# Design review: a minibinder against ZapA

The target is the cell division protein ZapA from Gammaproteobacteria, possibly one domain of it.

Target sequence: MAETSTLTVSIMDREFRVNCPESEQQHLRDSAASLDERMREIRETGRVIGVDRIAIMAALNLASELLSTEGTSDEVADTINQSISRMQSKIEQSLNETEELDF

Starting binder sequence: SDDEFEINMNSPAYRLGRRLARALLDGDEDGATSILLDAIEEEGLSASELIMMLLAAVVQFPRLLRRRRRRRRSQ

Backbone model:
Amino acid sequence: MAETSTLTVSIMDREFRVNCPESEQQHLRDSAASLDERMREIRETGRVIGVDRIAIMAALNLASELLSTEGTSDEVADTINQSISRMQSKIEQSLNETEELDF
Amino acid sequence: SDDEFEINMNSPAYRLGRRLARALLDGDEDGATSILLDAIEEEGLSASELIMMLLAAVVQFPRLLRRRRRRRRSQ
């Protein structure tokens, strides 16, 4: 039987305690570190404001990177990456419009 | 609070992250966009809850990608 235990990960200086199977803990650590690294890179540009927007953009960038790493054909990868880019633009615009309406 | 979140098949963050990952792989751009916007605007997820959902999607994405490619080849 797979044993579960509590793993602590840190993302953007927030600590998360996660119950997961021991067999998945290293993958979870690696994933959290990657997400944190991408979020910090995006924050440093100063072009995306708000931790929620930064998190979304970072996760979408990681999905795009995984497509290249997993050996997906260039044509399929290009299609998905173009879709991801359109999503990032739509999300940024939607959230900026909502923010501007809140006085 | 930020102190403890469960990652398993029954957690809300895991299920929502899995739905996001599947939508991306299926090319369902509108569905994936809606999941992300609803998480912020309609469901009122905290920043910590959103980060956990996105972590769950990142964790599951490689597994779902490999399974999808296996199914296409076996048919």

Every structure and every effect on binding described here is a reasonable guess from computation, not something measured at the bench.

## Helices 2 and 3 along the target's nonpolar helices

The first variant carried one swap, L36->S. L36 sits on the binder's helix 2, and in the parent sequence it packed against the target's I56 and I91. So here's the deal with the L36->S variant: it was predicted to bind the target worse, and the parent sequence stayed as it was. S36 still lay against I56 and I91, but a small polar side chain probably offers those two nonpolar residues less than leucine does. Elsewhere, binder E29 lost its salt bridge with target K90.

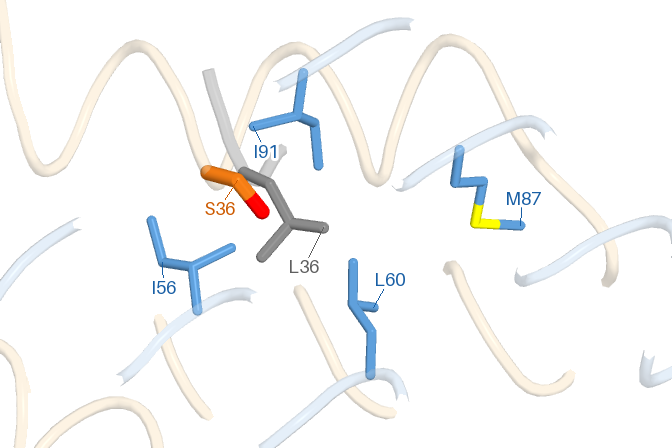
L36->S in close-up, with the old side chain gray, the new one orange, and the target's I56, L60, M87 and I91 in blue. Throughout, dashed lines are the polar contacts of just the one model drawn; the text follows the consensus of the predictions, so the two can differ.

The next swap was L54->F, on helix 3. L54 packed against A55, I56 and A59 of the target. The L54->F variant was predicted to be a far weaker binder than the parent sequence, which was kept. F54 touched the same three target residues, while nearby binder residues L36, L37 and V58 each lost a contact. The likely reason is size: a bulky ring is hard to fit where leucine already filled the space beside two alanines.

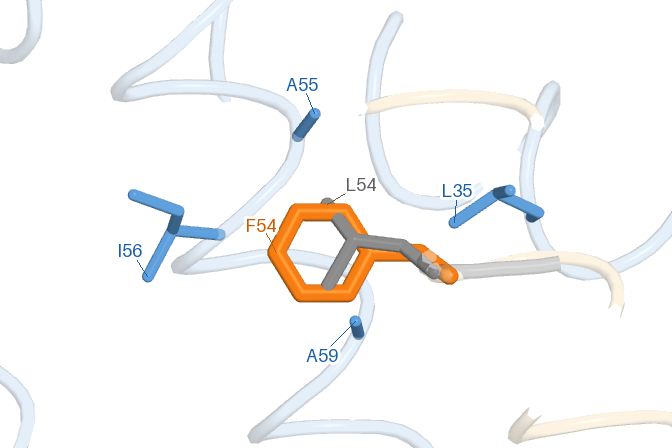
L54->F in close-up, with the target's L35, A55, I56 and A59.

Two swaps came together next: D3->S in the loop at the binder's start, and L37->I on helix 2. D3 only grazed the target's E15, whereas L37 packed on I91, S94 and L95. If you made both swaps in this binder, predicted binding stayed put, and a tie left the parent sequence in place. S3 had no lasting contact, and I37 kept only I91. Isoleucine is as nonpolar as leucine and about the same size, which may be why the thinner contact cost so little.

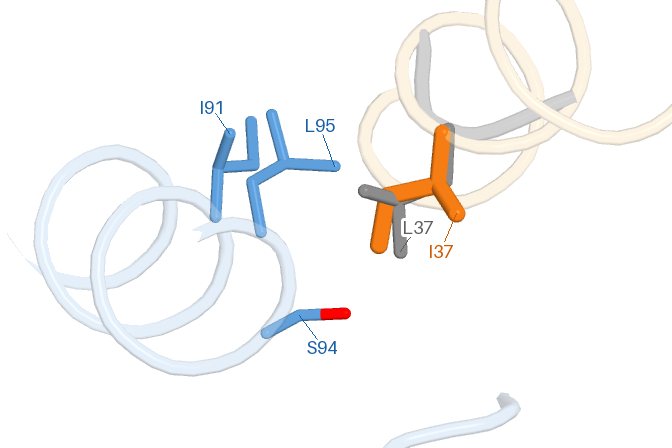
L37->I in close-up, with the target's I91, S94 and L95.

Another pair followed: E6->S on strand 1 and L65->A on helix 3. E6 brushed the target's N19, and L65 packed on L67 and E70. For this variant, the predicted strength of binding persisted at about the parent's level, so neither swap was carried forward. S6 brushed R17 instead, and A65 held on to E70 but not L67. Binder R69 gained a salt bridge with E70, which may have made up for some of the lost packing.

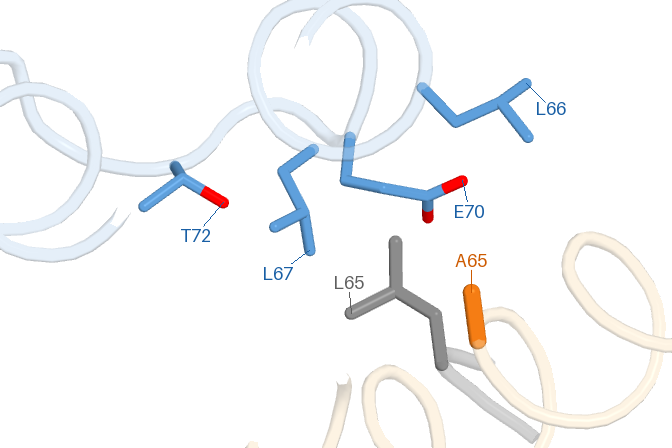
L65->A in close-up, with the target's L66, L67, E70 and T72.

## Strand 1 and the helix 3 residue beside it

This variant combined F5->Y on strand 1 with I51->R on helix 3. F5 packed on the target's F16 and paired backbone to backbone with R17. I51 packed on I11, F16 and M39. The double variant was likely to bind the target less avidly than the parent sequence, which was retained. Y5 kept both of F5's contacts. R51 hydrogen-bonded to the backbone of I11 and M12, but it also put a positive charge close to the target's R14. That repulsion, along with a charge placed among nonpolar residues, is a plausible reason for the loss, though the pair alone can't assign it.

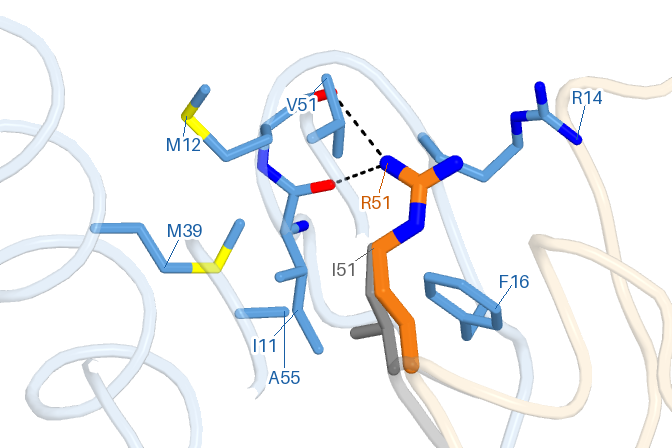
I51->R in close-up, with the target's I11, M12, R14, F16, M39, V51 and A55.

F5->Y then appeared by itself, with F5 making the same contacts as before. So here's the deal with the F5->Y variant: it was predicted to bind the target about the same, and the parent sequence didn't change. Y5 kept the backbone pairing with R17 but no longer packed on F16. That pairing doesn't depend on the side chain, which may explain the small effect. The tie also shifts suspicion for the previous loss toward I51->R.

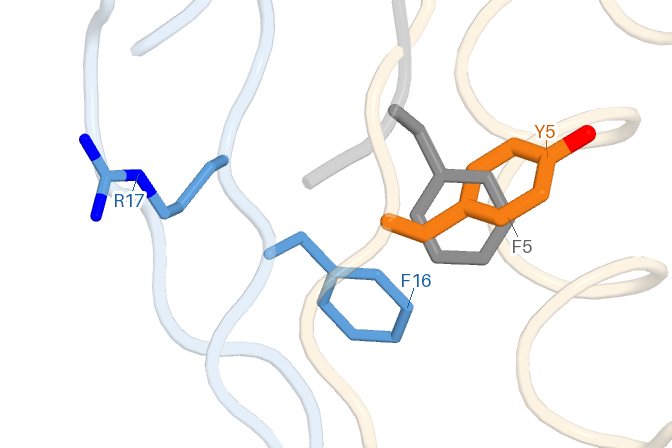
F5->Y in close-up, with the target's F16 and R17.

## Helices 1 and 2 around M87

The swaps here were E29->D and L37->M, both on helix 2. E29 hydrogen-bonded to the target's S83, packed on R86 and M87, and formed salt bridges with R86 and K90. L37 packed on I91, S94 and L95. The E29->D, L37->M variant was predicted to be a weaker binder than the parent sequence, which stayed. D29 kept both salt bridges but lost the hydrogen bond to S83, and M37 did little more than graze S94. Lost nonpolar packing at 37 may be part of the reason, but the two effects can't be separated here.

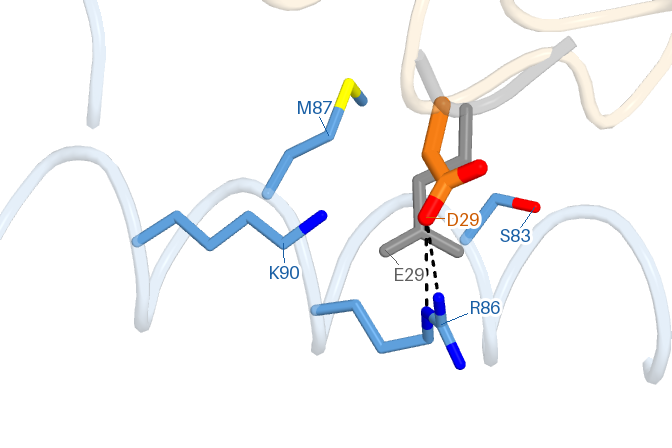
E29->D in close-up, with the target's S83, R86, M87 and K90.

D3->G and L24->R came next. D3, in the opening loop, made only its light contact with E15. L24, on helix 1, packed on the target's L60 and M87. If you made these two swaps, predicted binding went down by a wide margin, and the parent sequence was kept. Neither new residue could be placed reliably, so there are no new contacts to interpret. A charged arginine in place of a leucine between two nonpolar residues is the likelier problem, but this pair doesn't prove it.

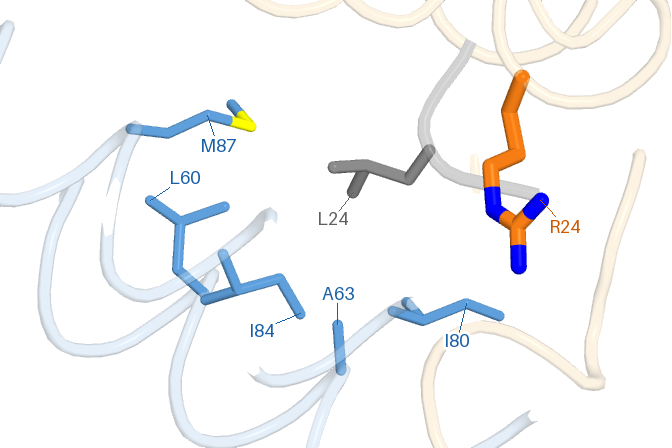
L24->R in close-up, the variant laid onto the earlier design's pose, with the target's L60, A63, I80, I84 and M87.

## The charged and polar edges

One variant joined E41->R on helix 2 with S48->D on helix 3. E41 lightly touched S94, L95 and T98. S48 hydrogen-bonded to the target's R14 and packed on F16. For this variant, the predicted strength of binding persisted, and the parent sequence went on unchanged. R41 hydrogen-bonded to S94, and D48 formed a salt bridge with R14, as opposite charges should. Against those gains, binder F5 lost its packing on F16 and I51 its packing on M39, which may be why the total barely moved.

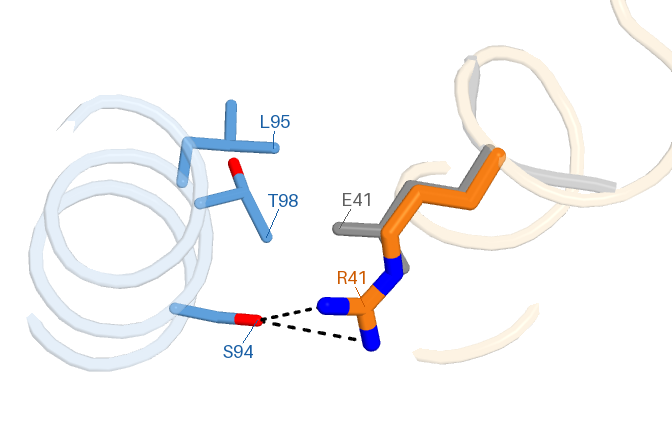
E41->R in close-up, with the target's S94, L95 and T98.

L37->I returned without a partner. L37 still packed on I91, S94 and L95. The variant was likely to bind the target about as well as the parent sequence, which remained in place. As before, I37 kept only I91, and binder I40 lost its contact with I56. This agrees with the earlier pair: one branched nonpolar side chain seems to stand in for another here.

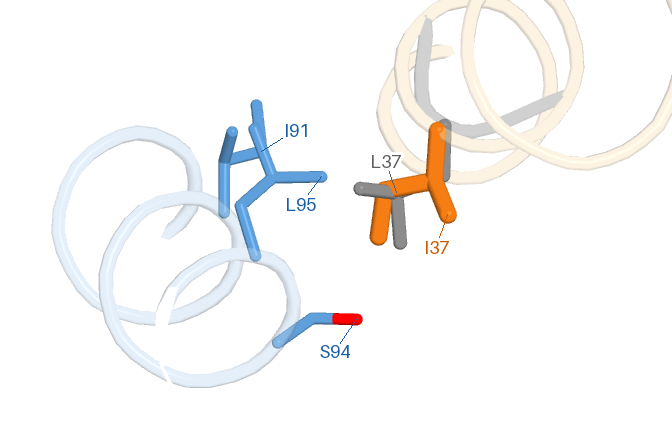
L37->I as a lone swap, with the target's I91, S94 and L95.

The next swap was R63->N on helix 3, where R63 formed a salt bridge with the target's E24. So here's the deal with the R63->N variant: it was predicted to bind about the same, and the parent sequence held. N63, shorter and uncharged, had no lasting contact. R69 gained a salt bridge with E70, which may have offset the one that was lost.

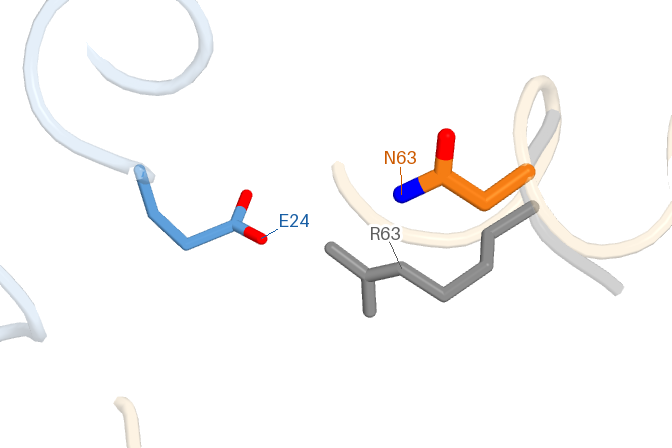
R63->N in close-up, with the target's E24.

## The loop at position 7 and the binder's tail

I7->Y and E41->R were made together. I7, in the loop after strand 1, packed on V18 and paired backbone to backbone with N19. E41 had its light contacts with S94, L95 and T98. The I7->Y, E41->R variant was predicted to be a stronger binder than the parent sequence, so both swaps were carried forward. Y7 kept the pairing with N19 and packed on C20 and E24, while R41 hydrogen-bonded to S94 and T98. The larger aromatic side chain and the longer polar one probably both found more to touch, but the credit can't be divided between them.

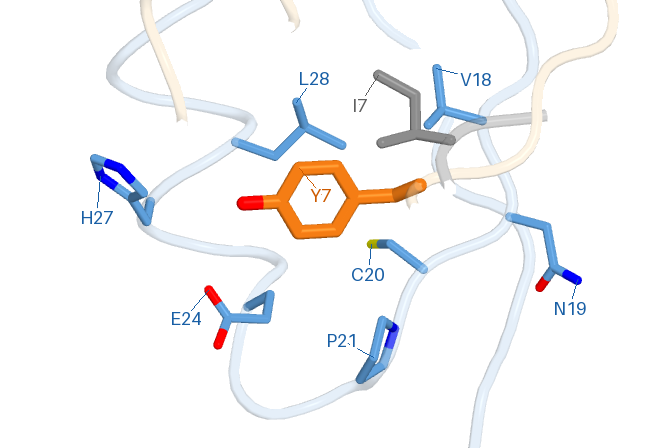
I7->Y in close-up, with the target's V18, N19, C20, P21, E24, H27 and L28.

With Y7 and R41 now in the parent sequence, the next swap was R72->L, in the loose tail. R72 had no lasting contact with the target. If you made R72->L in this binder, predicted binding stayed put, and the parent sequence was kept. L72 had no lasting contact either, so a small effect is what one would expect.

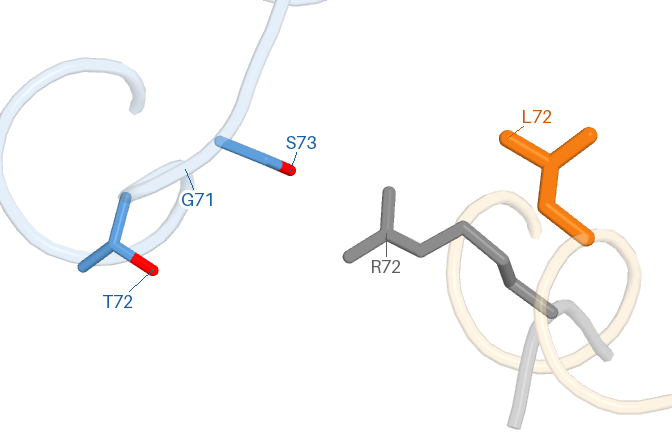
R72->L in close-up, with the target's G71, T72 and S73.

## From position 29 to the end of helix 3

This variant paired E6->Y on strand 1 with E29->S on helix 2. E6 brushed N19. E29 hydrogen-bonded to S83, packed on S83, R86 and M87, and formed a salt bridge with R86. For this variant, the predicted strength of binding persisted, and neither swap was kept. Y6 packed on N19, while S29 kept S83 and M87 but, having no charge, gave up the salt bridge. The new packing may have balanced that loss.

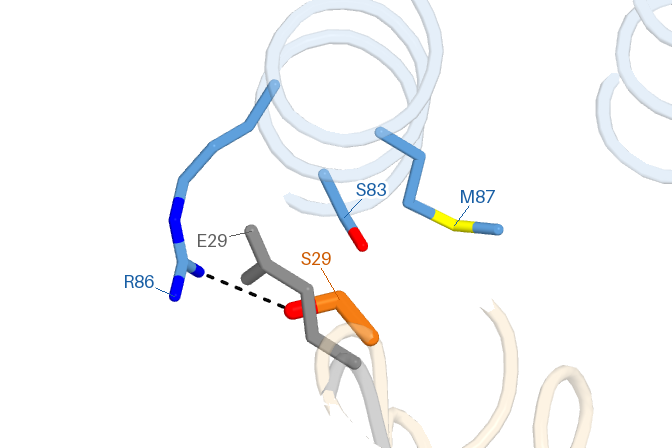
E29->S in close-up, with the target's S83, R86 and M87.

A47->E and F61->D, both on helix 3, came next. A47 lightly touched R14 and V51, and F61 packed on A63, L66 and L67. The double variant was likely to bind the target less avidly than the parent sequence, which stayed. E47 gained a salt bridge with R14, but D61 had no lasting contact, and the whole binder shifted on the target. An acidic residue facing A63, L66 and L67 is a likely cause, though the pair leaves some doubt.

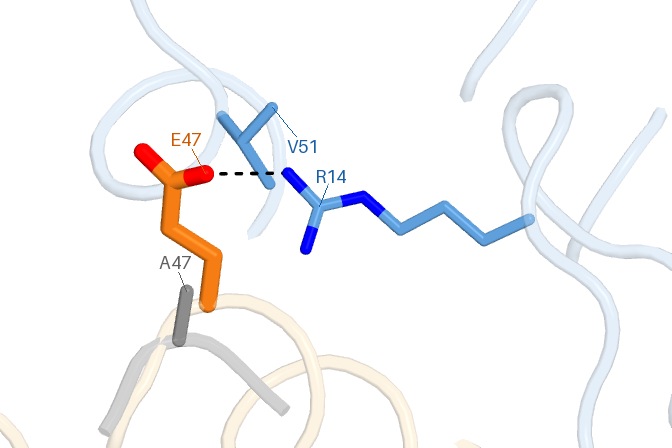
A47->E in close-up, with the target's R14 and V51.

Position 61 changed again, this time alone, as F61->L. F61 had its packing on A63, L66 and L67. So here's the deal with the F61->L variant: it was predicted to bind the target better, and L61 joined the parent sequence. L61 packed on the same three residues, and two contacts elsewhere disappeared, so the contacts don't explain the gain. Leucine is at least well matched to nonpolar neighbours, and its smaller size may suit them.

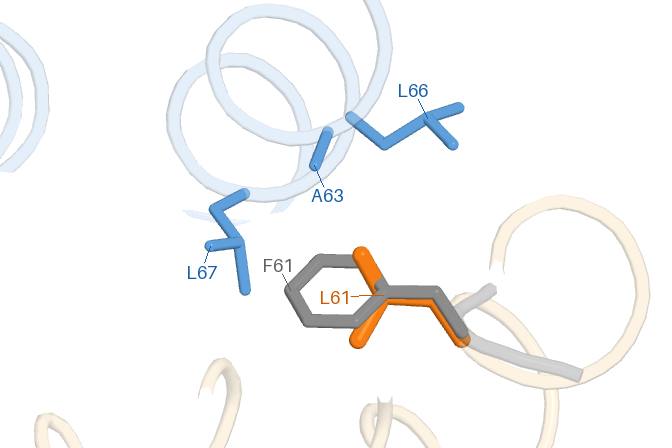
F61->L in close-up, with the target's A63, L66 and L67.

## Back to helix 1, helix 2 and strand 1

E29->Q was a lone swap on helix 2. E29 hydrogen-bonded to S83, packed on R86 and M87, and formed a salt bridge with R86. The E29->Q variant was predicted to be no different from the parent sequence in binding, and the parent stayed. Q29, about the same size but uncharged, packed only on M87. Binder R41 gained a hydrogen bond to T98, which may have helped to even things out.

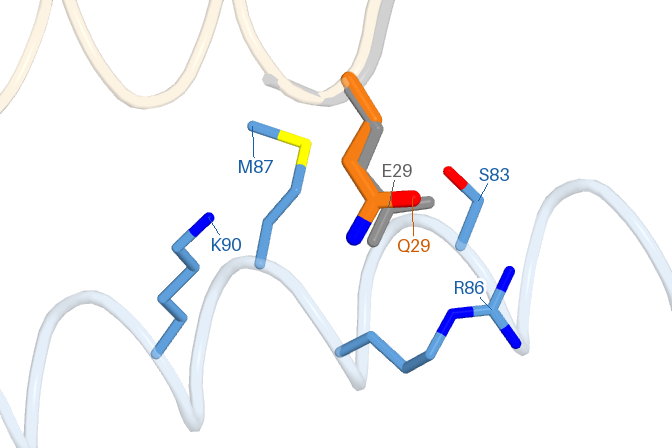
E29->Q in close-up, with the target's S83, R86, M87 and K90.

L24->Q was next, on helix 1, where L24 now packed on M87. If you made L24->Q in this binder, predicted binding went down steeply, and the parent sequence was kept. Q24 hydrogen-bonded to the backbone of A59 and L60, yet binder A32 lost M87, and L36 and L50 both lost I56. A polar side chain probably sits poorly in this nonpolar spot, even with new hydrogen bonds. With D3 untouched, this also strengthens the case against the earlier arginine.

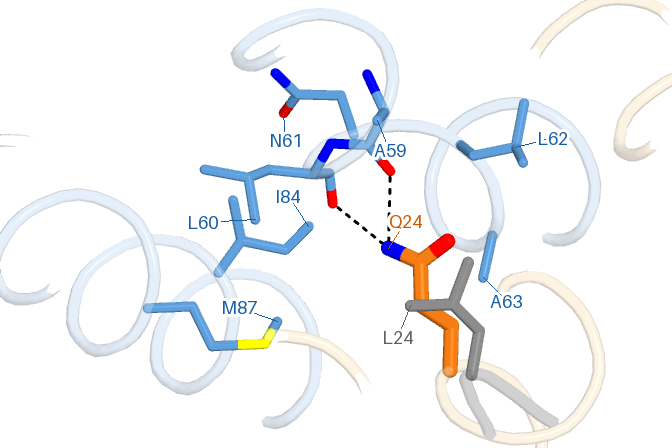
L24->Q in close-up, with the target's A59, L60, N61, L62, A63, I84 and M87.

F5->L returned to strand 1. F5 packed on F16 and paired backbone to backbone with R17 and N19. For this variant, the predicted strength of binding persisted, and the parent sequence was unchanged. L5 only grazed N19, and binder V59 lost its packing on H27. The contacts alone would suggest a loss, so they don't explain the tie.

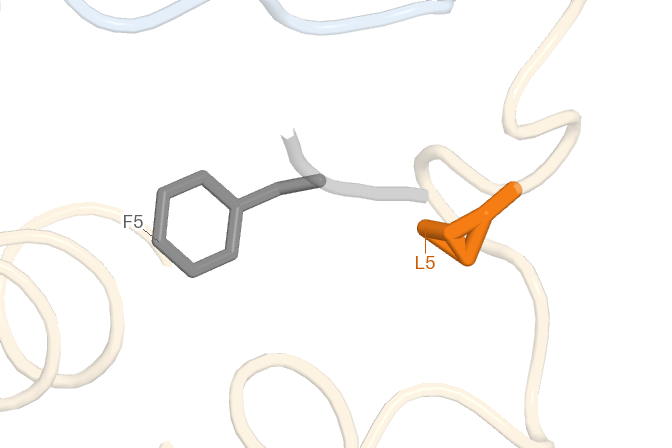
F5->L in close-up, the old binder laid onto the new pose, with no target residue close enough to be drawn.

## The best design

The best predicted binder was the F61->L variant, which also carried I7->Y and E41->R. It was predicted to bind better than the starting design.

Final binder sequence: SDDEFEYNMNSPAYRLGRRLARALLDGDEDGATSILLDAIREEGLSASELIMMLLAAVVQLPRLLRRRRRRRRSQ

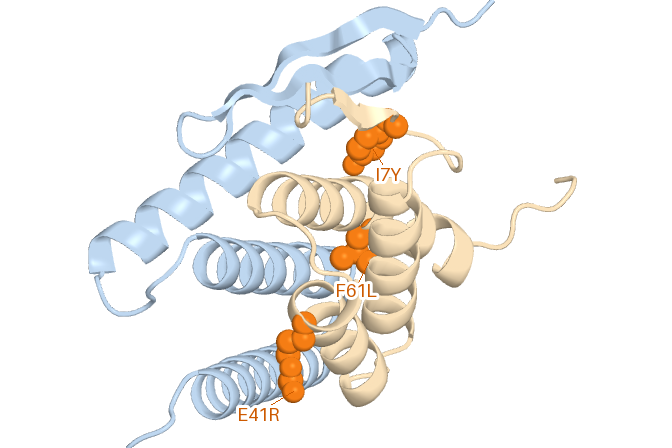
The whole final complex, target pale blue and binder pale orange, with the side chains that differ from the start as orange spheres.

## What this target wants from a binder

The predictions favor a nonpolar core made by the binder's three helices. Position 24 needs a nonpolar side chain near M87: glutamine alone was costly, and arginine was too, though it came with a second swap. Position 36 favors leucine over serine beside I56 and I91. Position 54 favors leucine over phenylalanine, so extra bulk beside A55 and A59 is best avoided. Position 61 favors leucine against A63, L66 and L67, while aspartate there is suspect. Position 37 accepted isoleucine, but methionine is doubtful because it was seen only alongside E29->D. Position 51 should probably stay nonpolar and uncharged, given R14 nearby.

Around that core, tyrosine at 7 and arginine at 41 are worth keeping as a pair, since the gain was never split between them. Other edges looked forgiving: position 5 accepted tyrosine or leucine, position 29 glutamine, position 63 asparagine, and position 72 leucine. Losing a salt bridge at 29 or 63 cost little in the predictions, so a new surface charge is a less promising place to look for gains than a well-fitted nonpolar contact.